# Binding a strand edge on a hookworm SCP protein

An exposed β-strand poses an awkward chemical problem. Its backbone offers hydrogen bonds to almost any strand that lines up beside it, so recognition has to come from the side chains. On this SCP domain-containing protein from the hookworm Necator americanus, the strand lies between helices, among a mixture of aromatic rings and charges that a binder must somehow accommodate.

The target sequence: MTILKEIFKVVFAVSLSGSLQEELPMCNDEKYGLNDNTRDQLYNGIKPLMKSGQLAYKCELEVASGMILEDPNKDFQFTEATKTYPLIFEVEAKDGDTPSSVNKAALKFWEKYIPHLGTSRKAVGCGYLLQWGYHKFICLFDDKE

The starting design, a 71-residue minibinder: MSDLSEALIILLYRDEDDGETIIFPERLSVPEDIDEDDVADIVDEALRRLRKDRKVTMWGLQVRFRRRGRR

In silico complex, binder last:
Amino acid sequence: MTILKEIFKVVFAVSLSGSLQEELPMCNDEKYGLNDNTRDQLYNGIKPLMKSGQLAYKCELEVASGMILEDPNKDFQFTEATKTYPLIFEVEAKDGDTPSSVNKAALKFWEKYIPHLGTSRKAVGCGYLLQWGYHKFICLFDDKE
Amino acid sequence: MSDLSEALIILLYRDEDDGETIIFPERLSVPEDIDEDDVADIVDEALRRLRKDRKVTMWGLQVRFRRRGRR
Repeated sequence: MTILKEIFKVVFAVSLSGSLQEELPMCNDEKYGLNDNTRDQLYNGIKPLMKSGQLAYKCELEVASGMILEDPNKDFQFTEATKTYPLIFEVEAKDGDTPSSVNKAALKFWEKYIPHLGTSRKAVGCGYLLQWGYHKFICLFDDKE
Repeated sequence: MSDLSEALIILLYRDEDDGETIIFPERLSVPEDIDEDDVADIVDEALRRLRKDRKVTMWGLQVRFRRRGRR
């Protein structure tokens, strides 16, 4: 009994480690989905900056974000009609960029503006696109959880 | 002043009195050593100017940087 419990404990702990990816319940495998590491890095960087202290991540905002970035002539009347609040950061790509370094650049730039979103923003979804030599980021914020 | 870098800044404001959305595109030729913090200062100054005469809420922000060279 005791030896079997110890073996089960070790196997169970290893399995738990390997399934930490399931803590991202917003699985987005559509055309506009973010890489999981990018979603995690952006979300965990944004959430502490929110005045509300609560921030949900929504896959539908992620899809909408990707659709906006794909359009080179971003239609801001579209975001007005959907009542979402866009923060967009685009930077020309250079040698030495890594996914993590460009994600951090977007977060660094946004950190001054996220507190100005107030306490009404309850949900976020983000998009990323490398297009025409630019790293393009967007996060859409919505008042509804 | 260099013309090697460009920042495109688009500020989206809502006028609180009539509810209209104001789109304020600002294209700047920026010095080659300008960075993200300098652009943030430009945005803050623009917001301050608009608020002298209006009740506006910043609603959205797009900034695009063109960086010098391939680094």

Every structure here is computed rather than measured, as is every verdict on whether a mutation helps, hurts or leaves binding alone.

The binder lays its third strand along target residues Pro86 to Glu92, while its helix covers the target's Phe109 and Tyr113. All mutations are in the binder. Each variant is built on and compared with the baseline, the best design up to that point.

## The arginines of the third strand

What does p.Arg67His do at the end of the pairing strand? Arg67 touches the target's Val91, Glu92 and Lys94, hydrogen-bonds with Glu92 and forms a salt bridge to Asp97. Predicted binding is weaker, and the variant cannot be placed reliably. Histidine is shorter and mostly neutral, so it probably cannot replace that bridge.

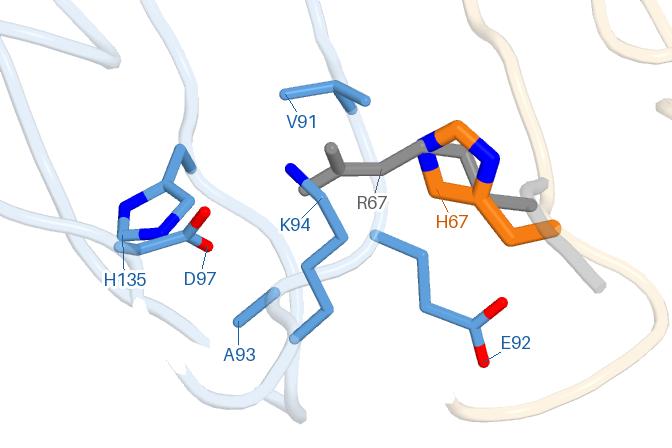
Close-up of p.Arg67His near Val91, Glu92, Lys94 and Asp97, with the old side chain gray, the new one orange and target residues blue. These views use one predicted model apiece and draw its polar contacts as dashes; the text goes by what most predictions agree on, which may be fewer bonds.

How does p.Val39Ile/p.Arg64His fare? Val39, in the binder's helix, rests on the target's Phe109. Arg64 lies against Tyr134 and pairs with Glu90, though the target's positive Lys74 and Lys136 are close. The pair is predicted to weaken binding greatly, leaving no dependable model of the complex. Losing the salt bridge is a plausible cause, but the bulkier isoleucine may contribute.

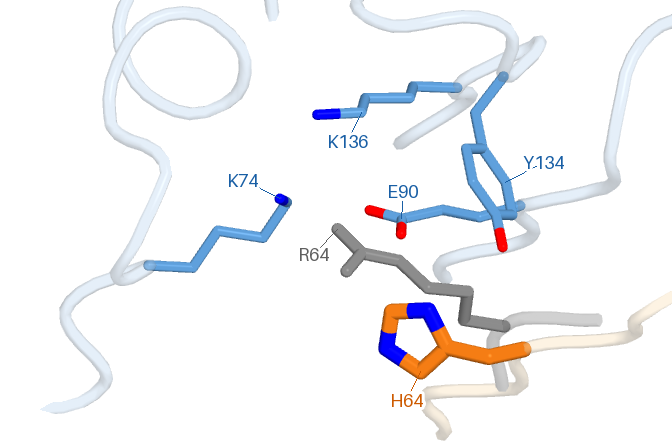
The p.Arg64His mutation beside the target's Lys74, Glu90, Tyr134 and Lys136.

What about p.Arg66Leu, at a residue that only grazes the target's Glu92 and Tyr134? Predicted binding is much weaker, and the binder's position becomes uncertain. Such sparse contacts do not explain the loss, although positive charge near Glu92 might matter.

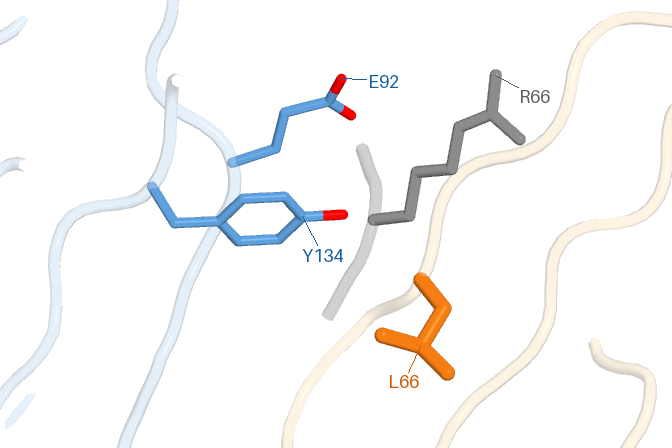
The p.Arg66Leu variant overlaid on the baseline's pose, near the target's Glu92 and Tyr134.

Next, what follows from p.Val39Tyr/p.Arg67Glu? This enlarges the valine that meets the target's Phe109 and reverses the charge that pairs with its Asp97. The combination is predicted to weaken binding, with no trustworthy pose. Glutamate could be repelled by Asp97 and Glu92, but this variant cannot separate that from the tyrosine's effect.

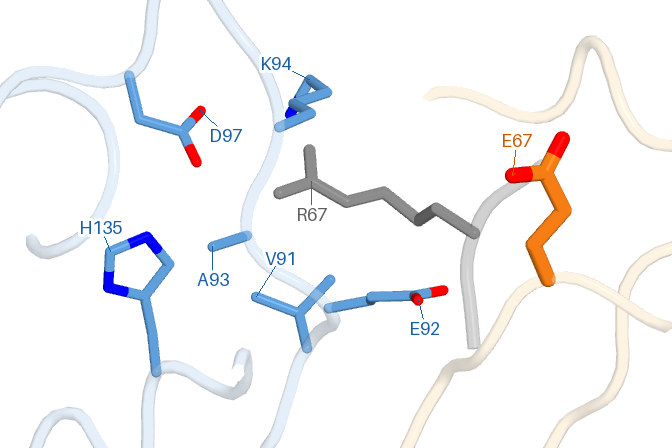
The p.Arg67Glu mutation with the target's Val91 to Lys94, Asp97 and His135.

How does the interface respond to p.Arg64Tyr/p.Arg66Met? Arg64 bridges to the target's Glu90, while Arg66 brushes Glu92 and Tyr134. Predicted binding is far weaker, and no convincing arrangement emerges. Two positive charges have left a strand that faces two glutamates, which may be the reason, though their shares are unknown.

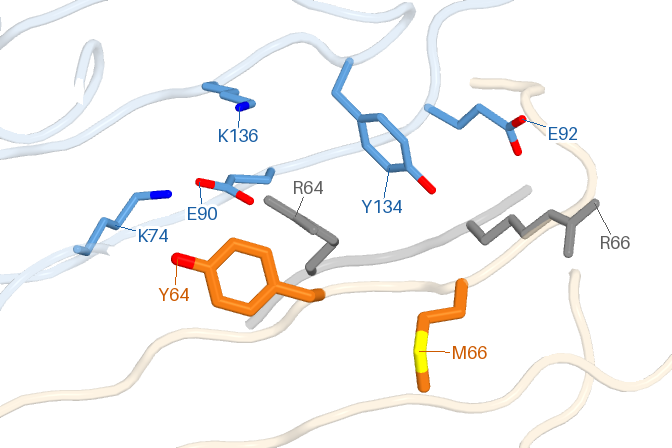
The p.Arg64Tyr/p.Arg66Met variant overlaid on the baseline's pose, near the target's Glu90, Glu92 and Tyr134.

And p.Arg67Glu alone, replacing the arginine that contacts the target's Glu92 and Asp97? It is predicted to weaken binding sharply, again without a settled pose. The reversal is therefore enough to do harm, consistent with an acidic patch that prefers a positive partner. Why the loss was smaller alongside Tyr39 is unclear.

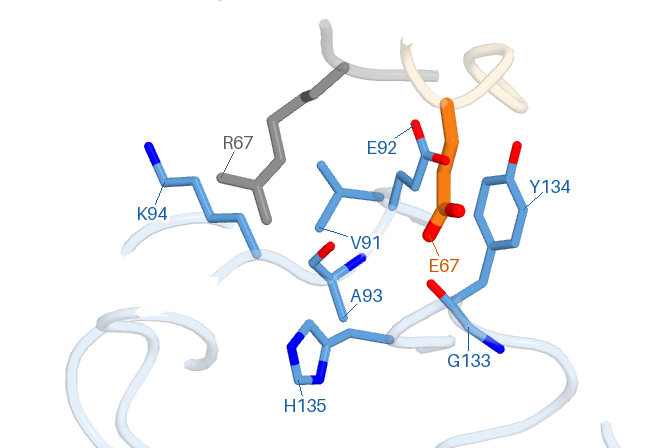
The p.Arg67Glu variant overlaid on the baseline's pose, beside the target's Val91 to Lys94 and Gly133 to His135.

## The Glu80 flank and the strand's inner face

What happens with p.Thr21Val, which exchanges a hydroxyl for a methyl? Thr21, on the binder's second strand, touches the target's Glu80 and hydrogen-bonds to it. Predicted binding is essentially unchanged, and threonine stays. Valine keeps the contact without the hydrogen bond, suggesting that the bond adds little, perhaps because water serves the glutamate equally well. Elsewhere, the binder's Arg68 gains a hydrogen bond with Lys94 and its Trp59 leaves Tyr85.

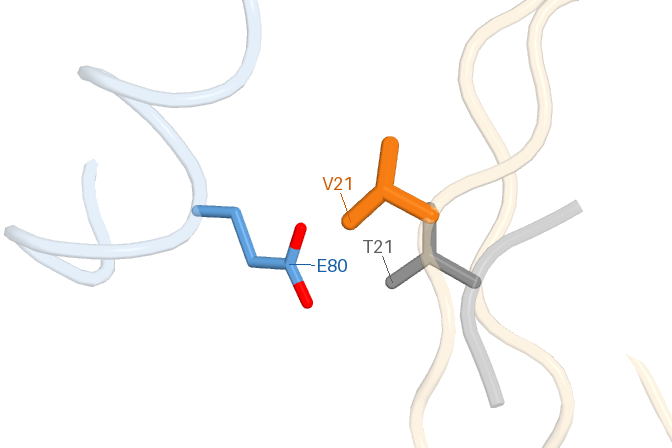
The p.Thr21Val mutation next to the target's Glu80.

Where does p.Phe65Asn lead? Phe65 nestles among the target's Phe89, Val91 and Phe109, and its backbone pairs with Glu90 and Glu92. Predicted binding is far weaker, and the complex is poorly defined. Asparagine has the same backbone groups, but its small polar side chain probably cannot fill this hydrophobic patch.

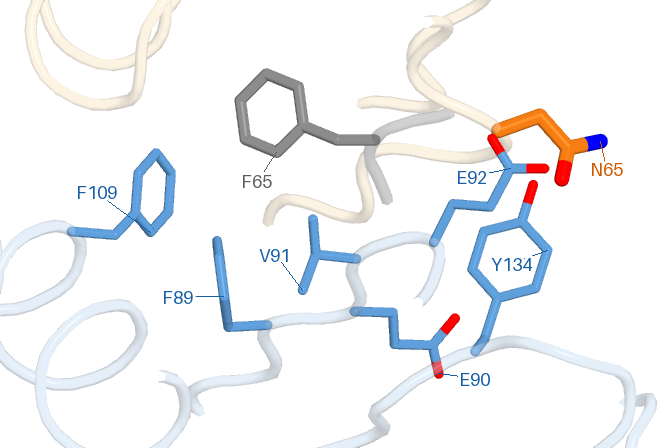
The p.Phe65Asn variant overlaid on the baseline's pose, near the target's Phe89, Val91 and Phe109.

What of p.Val63Asn, two residues back on the same face? Val63 meets the target's Phe109 and makes backbone hydrogen bonds with Ile88 and Glu90. This too is predicted to weaken binding severely, with no reliable placement. Valine favors strands and buries easily, whereas asparagine is a poorer strand former and likely costs more to bury.

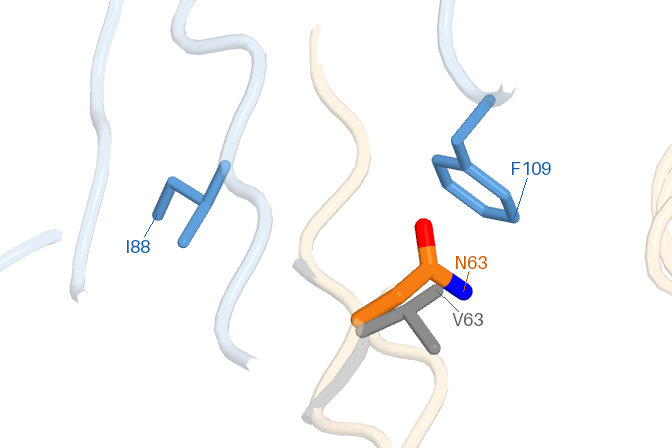
The p.Val63Asn mutation beside the target's Ile88 and Phe109.

## Along the third strand from Tyr85

What do two leucines, p.Met58Leu/p.Trp59Leu, do where the strand begins? Met58 touches the target's Tyr113, and Trp59 spreads over Thr79, Glu80 and Tyr85. Predicted binding is stronger, and this becomes the baseline. Leu58 contacts Tyr85, Leu59 only skims Thr84 to Pro86, and the binder's Gln62 gains a hydrogen bond to Glu90. Shedding the bulky ring may let the strand seat better, but neither mutation is tested alone.

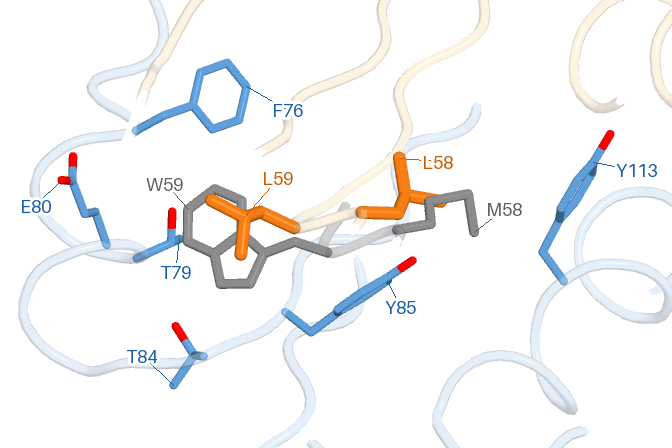
The p.Met58Leu/p.Trp59Leu mutations with the target's Thr79, Glu80, Tyr85 and Tyr113.

How does p.Ile23Gln/p.Gln62Lys compare? Ile23, on the second strand, has no lasting target contact. Gln62 now touches the target's Lys74 and Ile88 and hydrogen-bonds to Glu90. The pair is predicted to strengthen binding, and both mutations are carried forward. Gln23 reaches the target's Phe76, as does the binder's Ile10. Lys62 lies along Phe76 and Ile88 and forms salt bridges to Asp75 and Glu90. Lysine seems well suited, with a greasy stem and a charged tip between two acids, though Gln23 may share the credit.

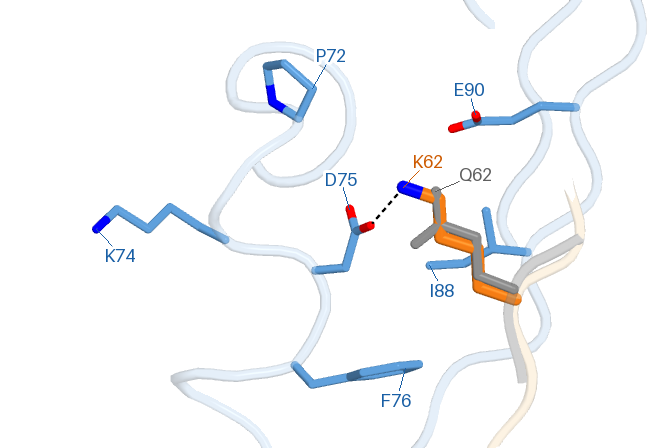
The p.Gln62Lys mutation among the target's Lys74, Asp75, Phe76, Ile88 and Glu90.

What comes of p.Gly60Val/p.Lys62Asn? Gly60 makes only glancing contact with the target's Pro86, while Lys62 holds those two salt bridges. Predicted binding is much weaker, and the pose is unresolved. Asparagine lacks lysine's reach and charge, and valine may crowd the backbone or restrict its shape. Either could be responsible.

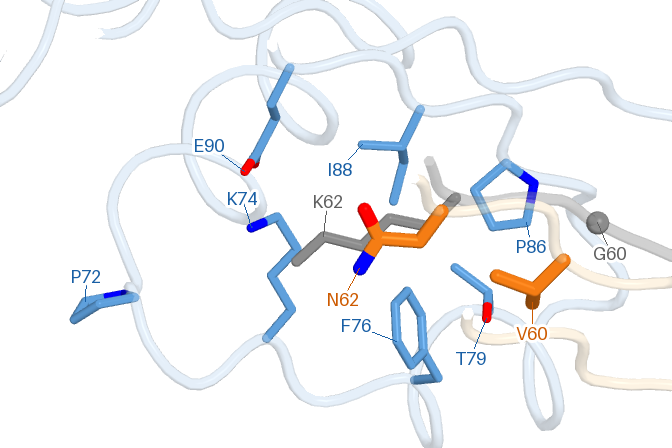
The p.Gly60Val/p.Lys62Asn mutations near the target's Phe76, Pro86, Ile88 and Glu90.

What is the effect of p.Leu58Ala/p.Leu61Glu? In this baseline Leu58 just brushes the target's Tyr113 and Arg121. Leu61 leans on Tyr113 and pairs its backbone with Pro86 and Ile88. The variant is predicted to weaken binding. Glu61 preserves the pairing but trades Tyr113 for contact and a hydrogen bond with Tyr85, which Ala58 scarcely reaches. The binder's Asp44 picks up Tyr113, while its Leu59 loses Tyr85. The new contacts probably fail to repay the lost hydrophobic cover, though the alanine may also matter.

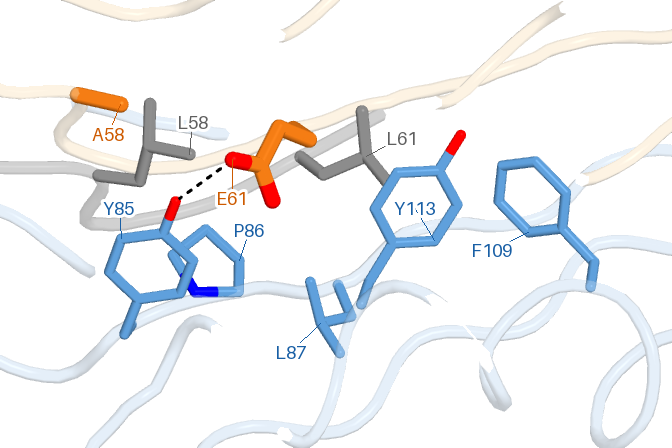
The p.Leu58Ala/p.Leu61Glu mutations beside the target's Tyr85, Pro86, Phe109 and Tyr113.

And p.Gly60Ser/p.Arg67Ala, with a mutation at each end of the pairing? Gly60 skims the target's Pro86, and Arg67 here touches Glu92 and Lys94 and hydrogen-bonds with Glu92. Predicted binding is far weaker, with no credible pose. Removing the arginine would fit the earlier losses at position 67, but a need for glycine at 60 remains possible.

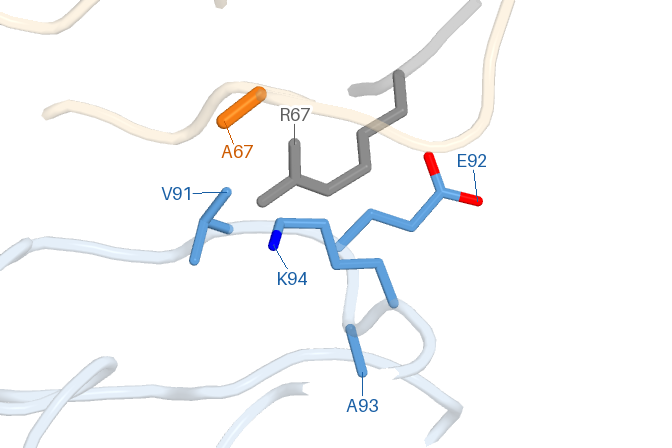
The p.Gly60Ser/p.Arg67Ala variant overlaid on the baseline's pose, showing position 67 near the target's Val91 to Lys94.

## The helix over Phe109

What does p.Ala40His do in the binder's helix, where alanine's methyl touches the target's Phe109? Predicted binding is stronger, and histidine joins the baseline. His40 contacts Phe109, Lys112 and Tyr113, with hydrogen bonds to the backbone of Lys108 and Phe109 and a backbone-mediated one with Tyr113. The binder's Asp37 and Leu59 each lose a contact. A polar ring appears to suit this spot because it can both cover aromatic surface and hydrogen-bond.

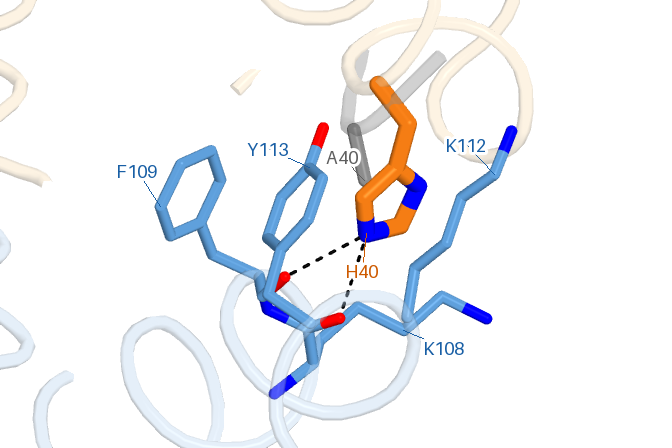
The p.Ala40His mutation among the target's Lys108, Phe109, Lys112 and Tyr113.

One helical turn earlier, how does p.Glu36Phe play out? Glu36 has no persistent target contact in this baseline. The mutation is predicted to strengthen binding and is kept. Phe36 settles against the target's Phe89, Ala105, Lys108 and Phe109. The binder's Val39 regains Phe109 and Arg67 regains Val91, while Val43 loses Phe109 and Asp37 gives up a salt bridge to Lys108. The ring probably extends the hydrophobic core over surface that glutamate left unused.

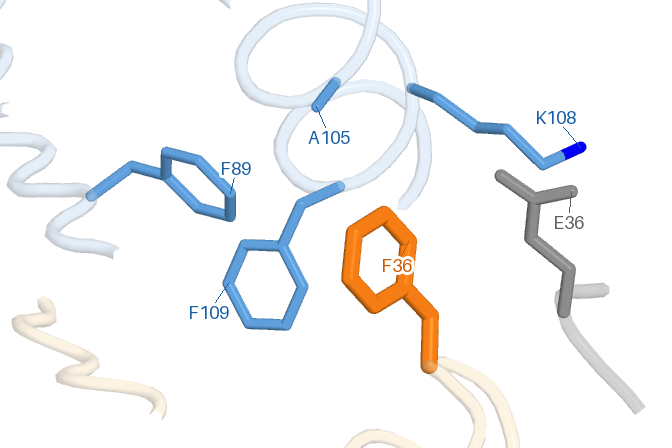
The p.Glu36Phe mutation, with the earlier binder overlaid on the new pose, near the target's Phe89, Ala105, Lys108 and Phe109.

## What this target wants

The best design overall carries p.Ile23Gln/p.Glu36Phe/p.Ala40His/p.Met58Leu/p.Trp59Leu/p.Gln62Lys. Its interface is modelled with confidence, and its predicted binding is far stronger than the starting design's.

Its sequence: MSDLSEALIILLYRDEDDGETIQFPERLSVPEDIDFDDVHDIVDEALRRLRKDRKVTLLGLKVRFRRRGRR

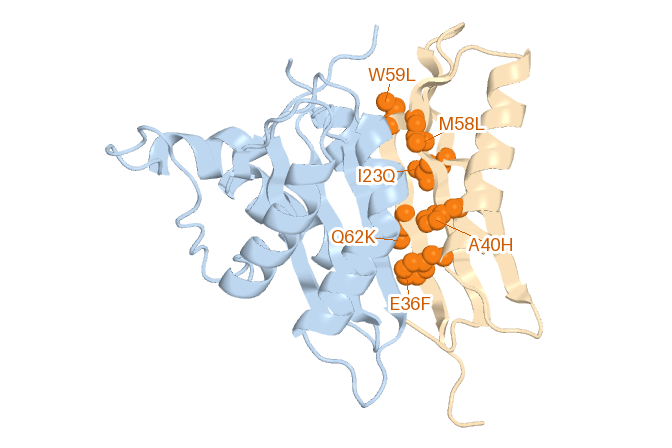
The whole final complex, with the target pale blue, the binder pale orange and side chains that differ from the start as orange spheres.

The predictions favor a binder strand paired with the target's Pro86 to Glu92, with two chemically distinct faces. One is hydrophobic: Leu61, Val63 and Phe65 cover the target's Phe89, Val91, Phe109 and Tyr113. The helix adds to that cover with an aromatic ring at 36 and a hydrogen-bonding ring at 40.

The other face favors long, positive side chains. Lys62 meets the target's Asp75 and Glu90, Arg64 also meets Glu90, and Arg66 is preferred despite its few contacts. At the strand's end, Arg67 reaches Glu92 and Asp97. The flanks seem more flexible: position 21 accepts threonine or valine, and leucines at 58 and 59 together beat methionine and tryptophan.

The predictions argue against polar residues on the strand's hydrophobic face, and against removing or reversing its positive charges. Replacing Gly60 or enlarging Val39 also calls for caution, although those changes were only ever tried alongside other mutations.